# A nanobody against a DUF2007 domain

The surface this nanobody covers is a stretch of β-strands and neighboring loops, mixing acidic, aliphatic and aromatic side chains. It belongs to a DUF2007 domain-containing protein from Acidobacteriota.

Target: MRRDPEEFGEEELELFYIAGRLQEAKKIEAILDGQGIDYAIQVEHYRAGVIFASVRAGAFFYALPAEAARSRETLKRLGYKVQEPLP

Starting nanobody: QVQLVETGGGLVQAGGSLRLSCAASGRTLSTSTTAWFRQAPGTEREFVALILISGRTKYADSVKGRFVISRDNDKNMAYLQMNSLKSEDTAIYYCGATKYRYSIISYHEGVYHYWGQGTQVTVSS

Computed backbone of the complex, before any changes:
Amino acid sequence: MRRDPEEFGEEELELFYIAGRLQEAKKIEAILDGQGIDYAIQVEHYRAGVIFASVRAGAFFYALPAEAARSRETLKRLGYKVQEPLP
Amino acid sequence: QVQLVETGGGLVQAGGSLRLSCAASGRTLSTSTTAWFRQAPGTEREFVALILISGRTKYADSVKGRFVISRDNDKNMAYLQMNSLKSEDTAIYYCGATKYRYSIISYHEGVYHYWGQGTQVTVSS
Repeated sequence: MRRDPEEFGEEELELFYIAGRLQEAKKIEAILDGQGIDYAIQVEHYRAGVIFASVRAGAFFYALPAEAARSRETLKRLGYKVQEPLP
Repeated sequence: QVQLVETGGGLVQAGGSLRLSCAASGRTLSTSTTAWFRQAPGTEREFVALILISGRTKYADSVKGRFVISRDNDKNMAYLQMNSLKSEDTAIYYCGATKYRYSIISYHEGVYHYWGQGTQVTVSS
């Protein structure tokens, strides 16, 4: 379920997905809700590209580390390109 | 007004060490995630290290065991101790901080809202 970041208390949140479009973000929300995963979303502006870099808006998805790992596994199985943790 | 200022960059021979400093004003670093990123010409900013509100740290695999991030809460400073430097460490190093007052474990530059101007590190072989 979508939560405000403050509802996680002092816990550490981990980025696991970036949706570039509203419809994509809504699909991700539906998948995560169906898995019973608690997550937060923040809209961020970020630089994309190297040669012709541009500023883009994206929906950044966060969860507790264990839930972020579960979310990545589910989303990868469904063909989404997730934000991987560092090795 | 939030300001981050990096210092400590320079020219160093391979195998050498440098210590980077990040002085913050207008915001307390101990209440958010602070990170170091680096950028070589023609590349995207690359995550180097982060320190969480708790003091826990995470490192990119390419620097693990060689670099140490730390924070001095009384001075409102973050540091990056860089040891065993290699030519591939040559880059502009940036200090970044989130605007959020909760810890974020993120390796993506897009979650960091405050940035310094960067300090050049050049490692000669």

All structures and binding outcomes here come from computation, not experiment. Numbering is sequential along each chain, with no antibody scheme. Every swap is made in the binder's current lead, which stays unchanged unless a variant replaces it.

## CDR3 across the strands

Ser106 only grazes the target's Leu15. Does S106L reduce predicted binding? Yes, greatly. The model finds no reliable pose, so there may be too little room for leucine.

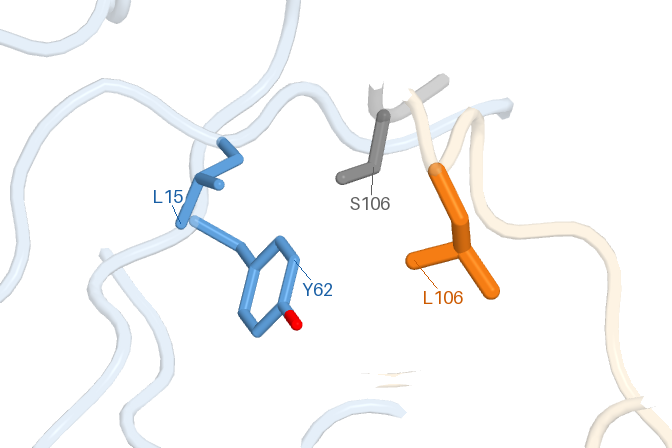
S106L beside Leu15 and Tyr62, with the old side chain gray, the new one orange and target residues blue. In every panel, a dashed line is a polar contact in that particular model; the discussion ignores those that don't recur across predictions.

Leu52 rests on the target's Glu12, while Tyr100 packs against its Gln42 and Glu44 and hydrogen-bonds to the latter. Does the L52R, Y100H variant show enhanced affinity? No, predicted affinity is diminished. Arginine gains a salt bridge to Glu12, and histidine keeps the hydrogen bond but stops packing on Glu44. The binder's Tyr102 and Ile105 each lose a hydrogen bond, suggesting a loosened loop.

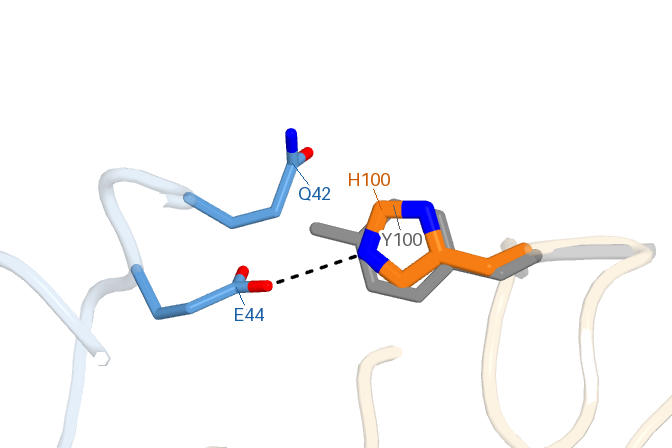
Y100H with the target's Gln42 and Glu44.

Ser103 touches the target's Glu12 and pairs backbone to backbone with its Leu13; Ser106 lies by its Leu15. With S103Y and S106V, does the binder hold on differently? Yes, it loses hold in the model. Tyrosine reaches the target's Glu10 and valine its Tyr62, but Ile105's backbone bond to Leu15 disappears. The added bulk may disturb the strand pairing.

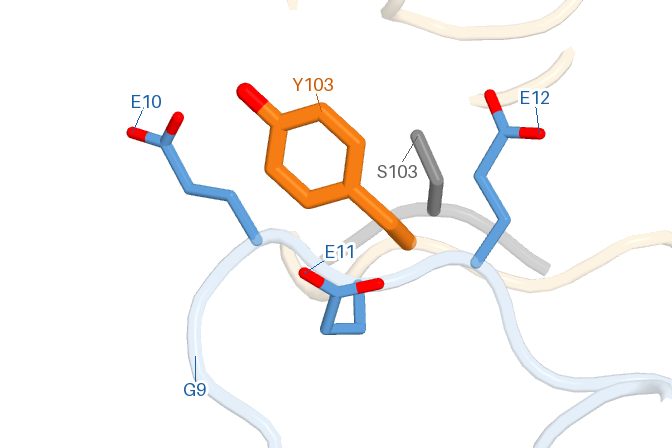
S103Y with target residues Gly9 through Glu12.

His108 nestles among the target's Leu15, Ile18, Tyr46 and Phe60. What's the verdict on H108N? Unfavorable: weaker predicted binding. Asparagine barely reaches those residues, and a new salt bridge from the binder's Glu109 to the target's Arg47 does not compensate. This hydrophobic hollow probably needs the ring to fill it.

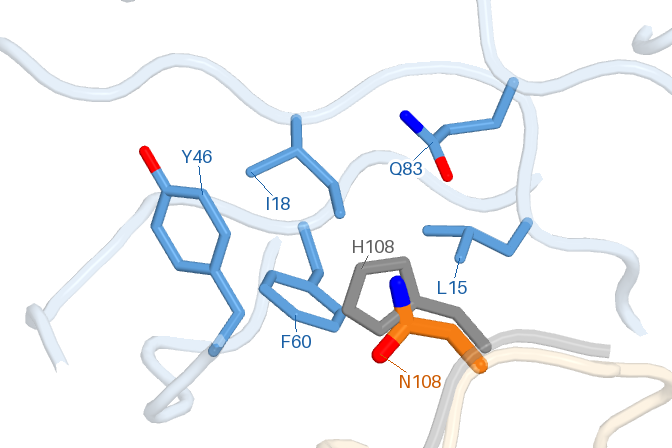
H108N among the target's Leu15, Ile18, Tyr46 and Phe60.

Tyr100 lies on the target's Gln42 and Glu44, and Val111 on its Phe60 and Tyr62. Do Y100H and V111M reduce affinity? Yes, modelled affinity seems to decrease. Methionine adds contact with Glu44, while histidine again gives up packing there. That recurring loss is a plausible cause, though Y100H is not tested alone.

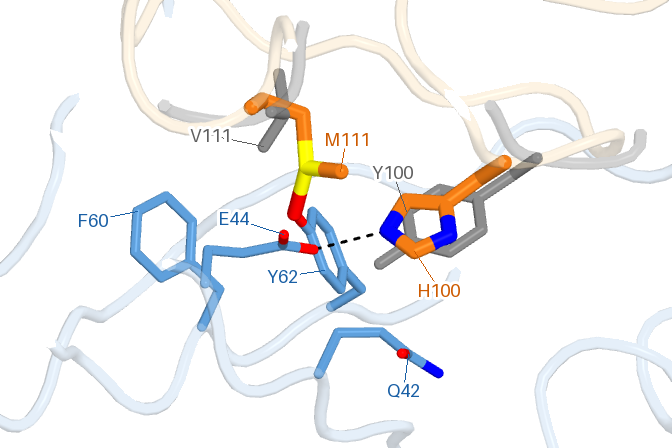
V111M and Y100H with the target's Gln42, Glu44, Phe60 and Tyr62.

Does Y100I, replacing that same tyrosine over the target's Gln42 and Glu44, reduce binding? Yes, it is predicted to. Isoleucine only brushes Gln42 and cannot hydrogen-bond to Glu44; the binder's Tyr102 and Ile105 also lose a hydrogen bond each. Tyrosine's broad ring and polar tip both appear useful here.

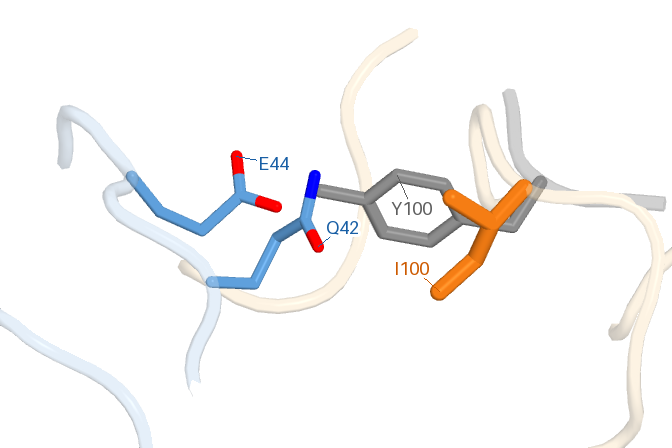
Y100I beside the target's Gln42 and Glu44.

## Around the target's Tyr46 and Leu86

Glu109 scarcely touches the target's Arg47. Does E109L show enhanced affinity? Yes, predicted affinity is enhanced, and this variant becomes the current lead. Leucine settles on the target's Tyr46, likely trading an underused charge for hydrophobic contact with a ring.

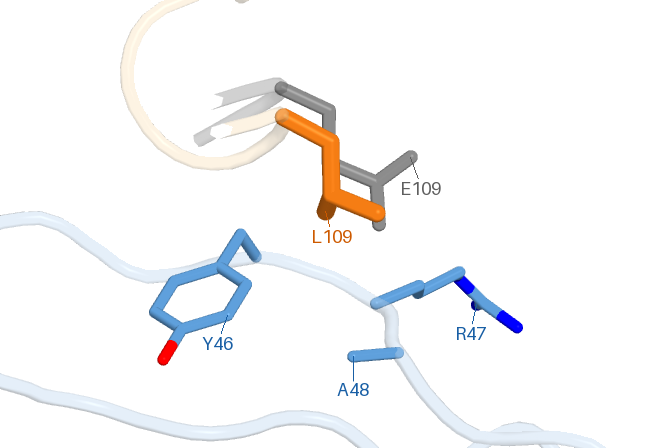
E109L beside the target's Tyr46, Arg47 and Ala48.

Ile105 packs on the target's Glu12 and Glu14 and pairs with its Leu13 backbone. Tyr107 contacts its Glu84 and Leu86, hydrogen-bonding to the Glu84 backbone. With I105L and Y107I, does the hold change? Yes, the modelled hold is far weaker. Leu105 keeps the pairing but leaves Glu12 for Leu86, and Ile107 touches only Leu86. The binder's Phe47 and Asp61 lose contact with the target's tail, hinting at a shifted fit.

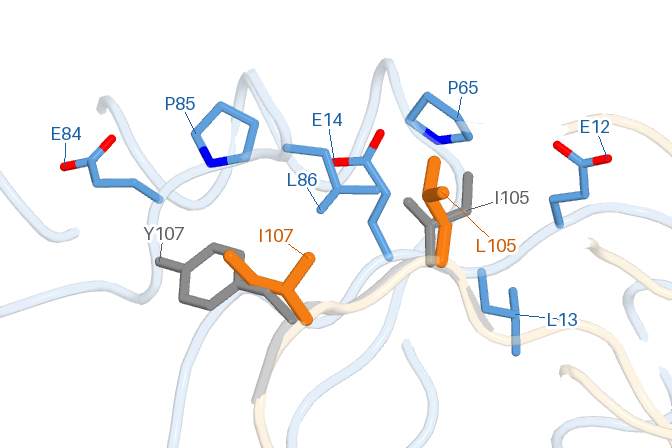
I105L and Y107I with the target's Glu12, Glu14, Glu84 and Leu86.

Ser103 sits against the target's Glu12 and Leu13, and Ser106 now packs on its Leu15. What's the verdict on S103G with S106L? Strongly unfavorable: much weaker predicted binding. Again no dependable pose emerges. S106L did this alone earlier, so glycine's contribution cannot be judged.

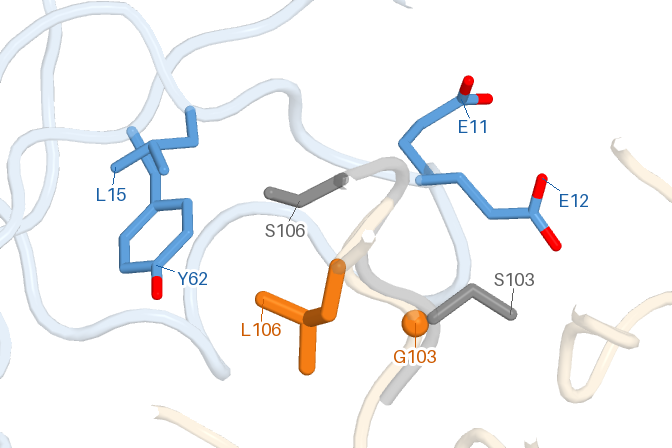
S103G and S106L with the target's Glu11, Glu12, Leu15 and Tyr62.

Tyr107 spans the target's Glu84 and Leu86, and Val111 touches its Phe60. Do Y107T and V111L reduce affinity? Yes, computed affinity seems to fall sharply. Threonine retains only Leu86, while leucine reaches both Phe60 and Tyr62. These modest contact changes do not explain so large a drop.

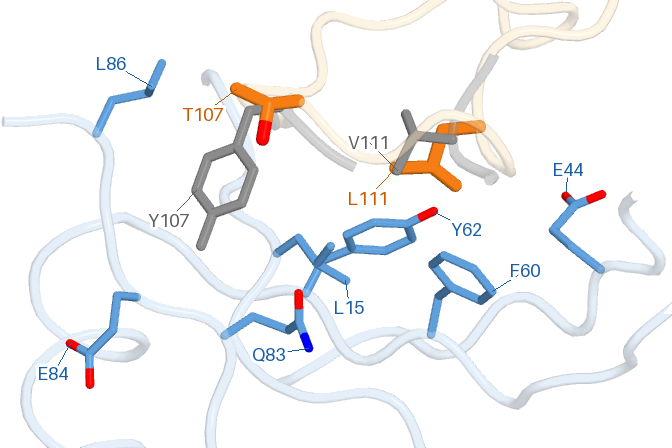
V111L and Y107T with the target's Phe60, Tyr62, Glu84 and Leu86.

Leu109 rests on the target's Tyr46, and Gly110 skims its Glu44, Tyr46 and Phe60. Do L109R and G110Y reduce binding? Yes, the predicted loss is large. Arginine finds no stable partner. The new tyrosine packs on Tyr46 and Arg47, but the binder's His108 loses Tyr46. Lost leucine packing and crowding at the former glycine could both contribute.

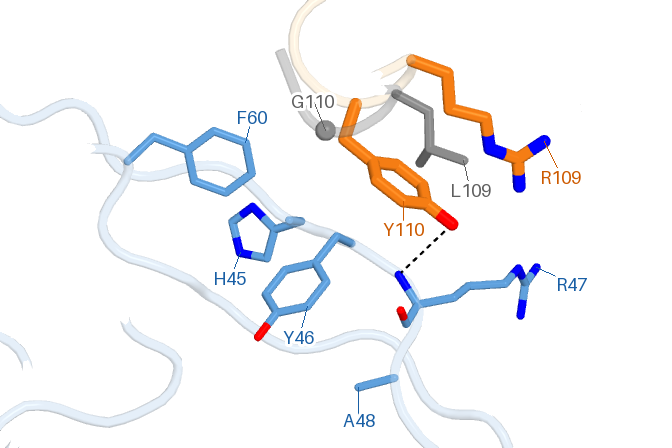
G110Y and L109R with the target's Tyr46, Arg47 and Phe60.

## The target's Tyr62 and its surroundings

Leu52 contacts the target's Glu12, and Ser106 its Leu15. Does the L52G, S106D variant show enhanced affinity? No, it is diminished in the model. Glycine nearly loses Glu12, although neighboring binder residues gain hydrogen bonds to it. Aspartate hydrogen-bonds to the target's Tyr62, but the binder's His108 comes off Leu15. Burying a charge beside that leucine may cost more than the bonds return.

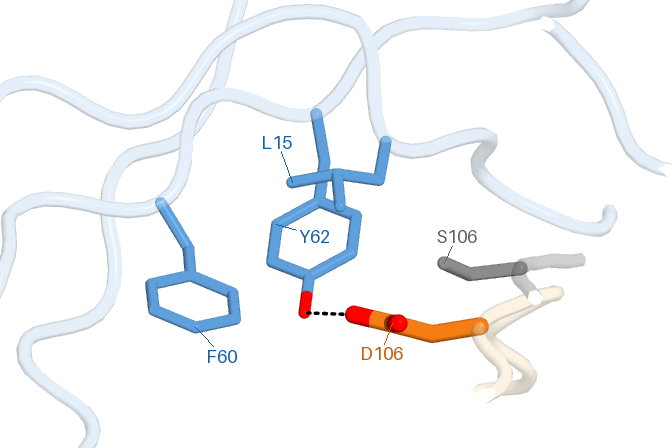
S106D with the target's Leu15, Phe60 and Tyr62.

Ile104 packs on the target's Tyr62, and Val111 on its Phe60. With I104V and V111S, does the binder hold on differently? Yes, it is predicted to hold on far better, and both swaps enter the current lead. Valine keeps the Tyr62 contact, and serine hydrogen-bonds to that same residue. Smaller side chains may let the loop seat more closely, though neither swap can be credited alone. The gain comes despite the binder's Tyr107 losing the target's Glu84.

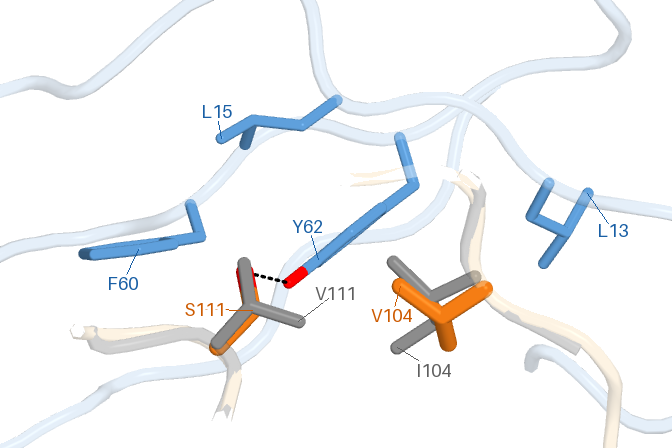
V111S and I104V with the target's Leu13, Leu15, Phe60 and Tyr62.

## CDR2 and CDR3 at the rim

The binder's Arg56 forms a salt bridge with the target's Glu12, and Tyr107 lies on its Pro85 and Leu86. What's the verdict on R56H with Y107P? Favorable: stronger predicted binding, and both are carried forward. Histidine hardly touches Glu12, proline keeps Leu86, and the binder's Lys58 regains contact with Leu86. Proline might stiffen the loop in a useful shape, which isoleucine and threonine would not, but the contacts leave the gain unexplained.

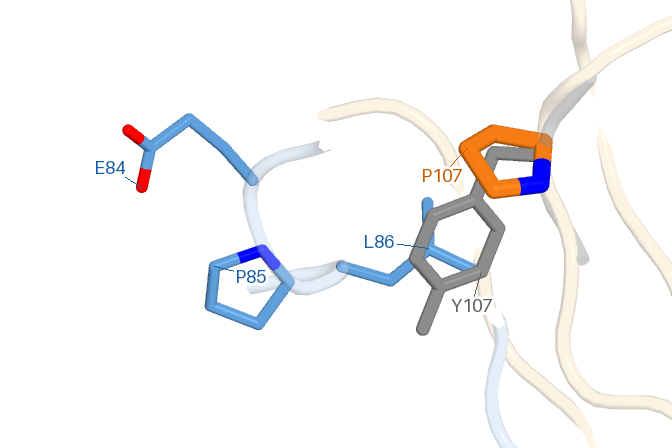
Y107P beside the target's Glu84, Pro85 and Leu86.

Lys58 touches the target's Leu86, and Leu109 its Tyr46. Do K58V and L109W reduce affinity? Yes, predicted affinity seems to decrease. Both contacts persist, and tryptophan adds a hydrogen bond to the target's Arg47 backbone. The contacts offer no clear reason for the decline.

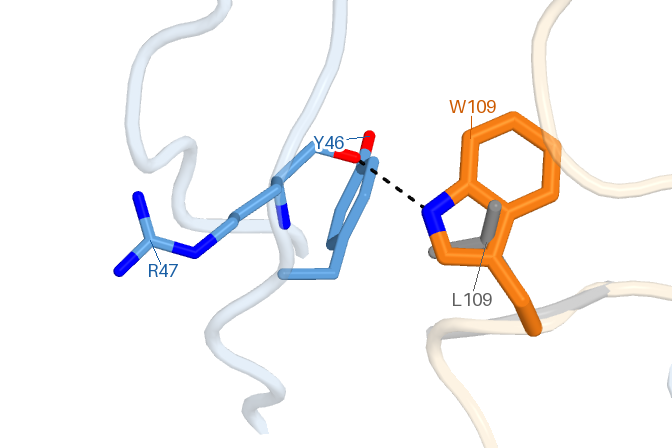
L109W with the target's Tyr46 and Arg47.

Ile105 packs on the target's Glu12 and Glu14, its backbone paired with Leu13 and Leu15. Does I105R reduce binding? Yes, in the model it does. Arginine keeps the pairing and forms salt bridges with both glutamates, but stops packing on Glu12. Exposed salt bridges may repay less than a compact, strand-favoring isoleucine.

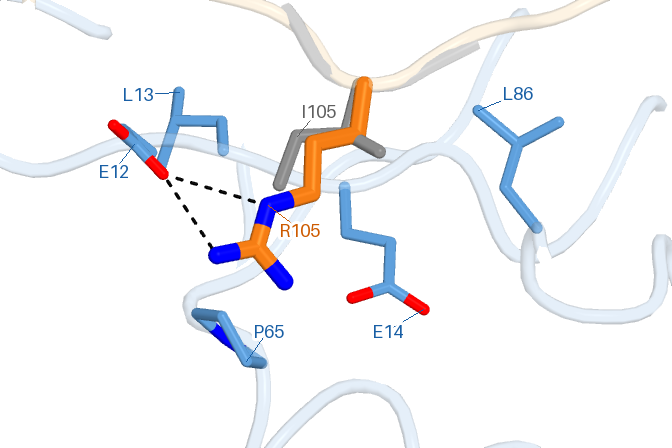
I105R with the target's Glu12, Leu13, Glu14 and Leu86.

## The whole interface

The best design carries R56H, I104V, Y107P, E109L and V111S. It is predicted to bind far better than the starting nanobody, with a confidently modelled interface.

Final nanobody: QVQLVETGGGLVQAGGSLRLSCAASGRTLSTSTTAWFRQAPGTEREFVALILISGHTKYADSVKGRFVISRDNDKNMAYLQMNSLKSEDTAIYYCGATKYRYSVISPHLGSYHYWGQGTQVTVSS

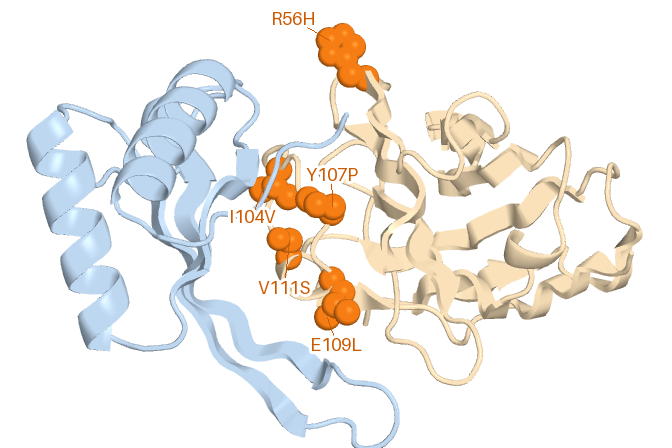
The final complex, with the target pale blue, the binder pale orange and the changed side chains as orange spheres.

What does this target want? The predictions favor a CDR3 whose backbone at 103 and 105 pairs with the target's Leu13 and Leu15, with isoleucine at 105 and small serines at 103 and 106. They favor Tyr100 and Tyr102 over the target's Gln42, His108 filling the hollow by its Phe60, and Leu109 on its Tyr46. Val104 and Ser111 together suit the target's Tyr62, while Pro107, introduced alongside His56, joins the binder's Phe47, Leu50 and Lys58 around the target's Leu86.

The predictions discourage leucine at 106 and replacing the rings at 100 or 108. Variants with extra bulk at 110 or 111 also fare worse, though only in paired swaps. Arginines placed beside the target's glutamates bring no predicted gain: here, close fit appears to matter more than added salt bridges.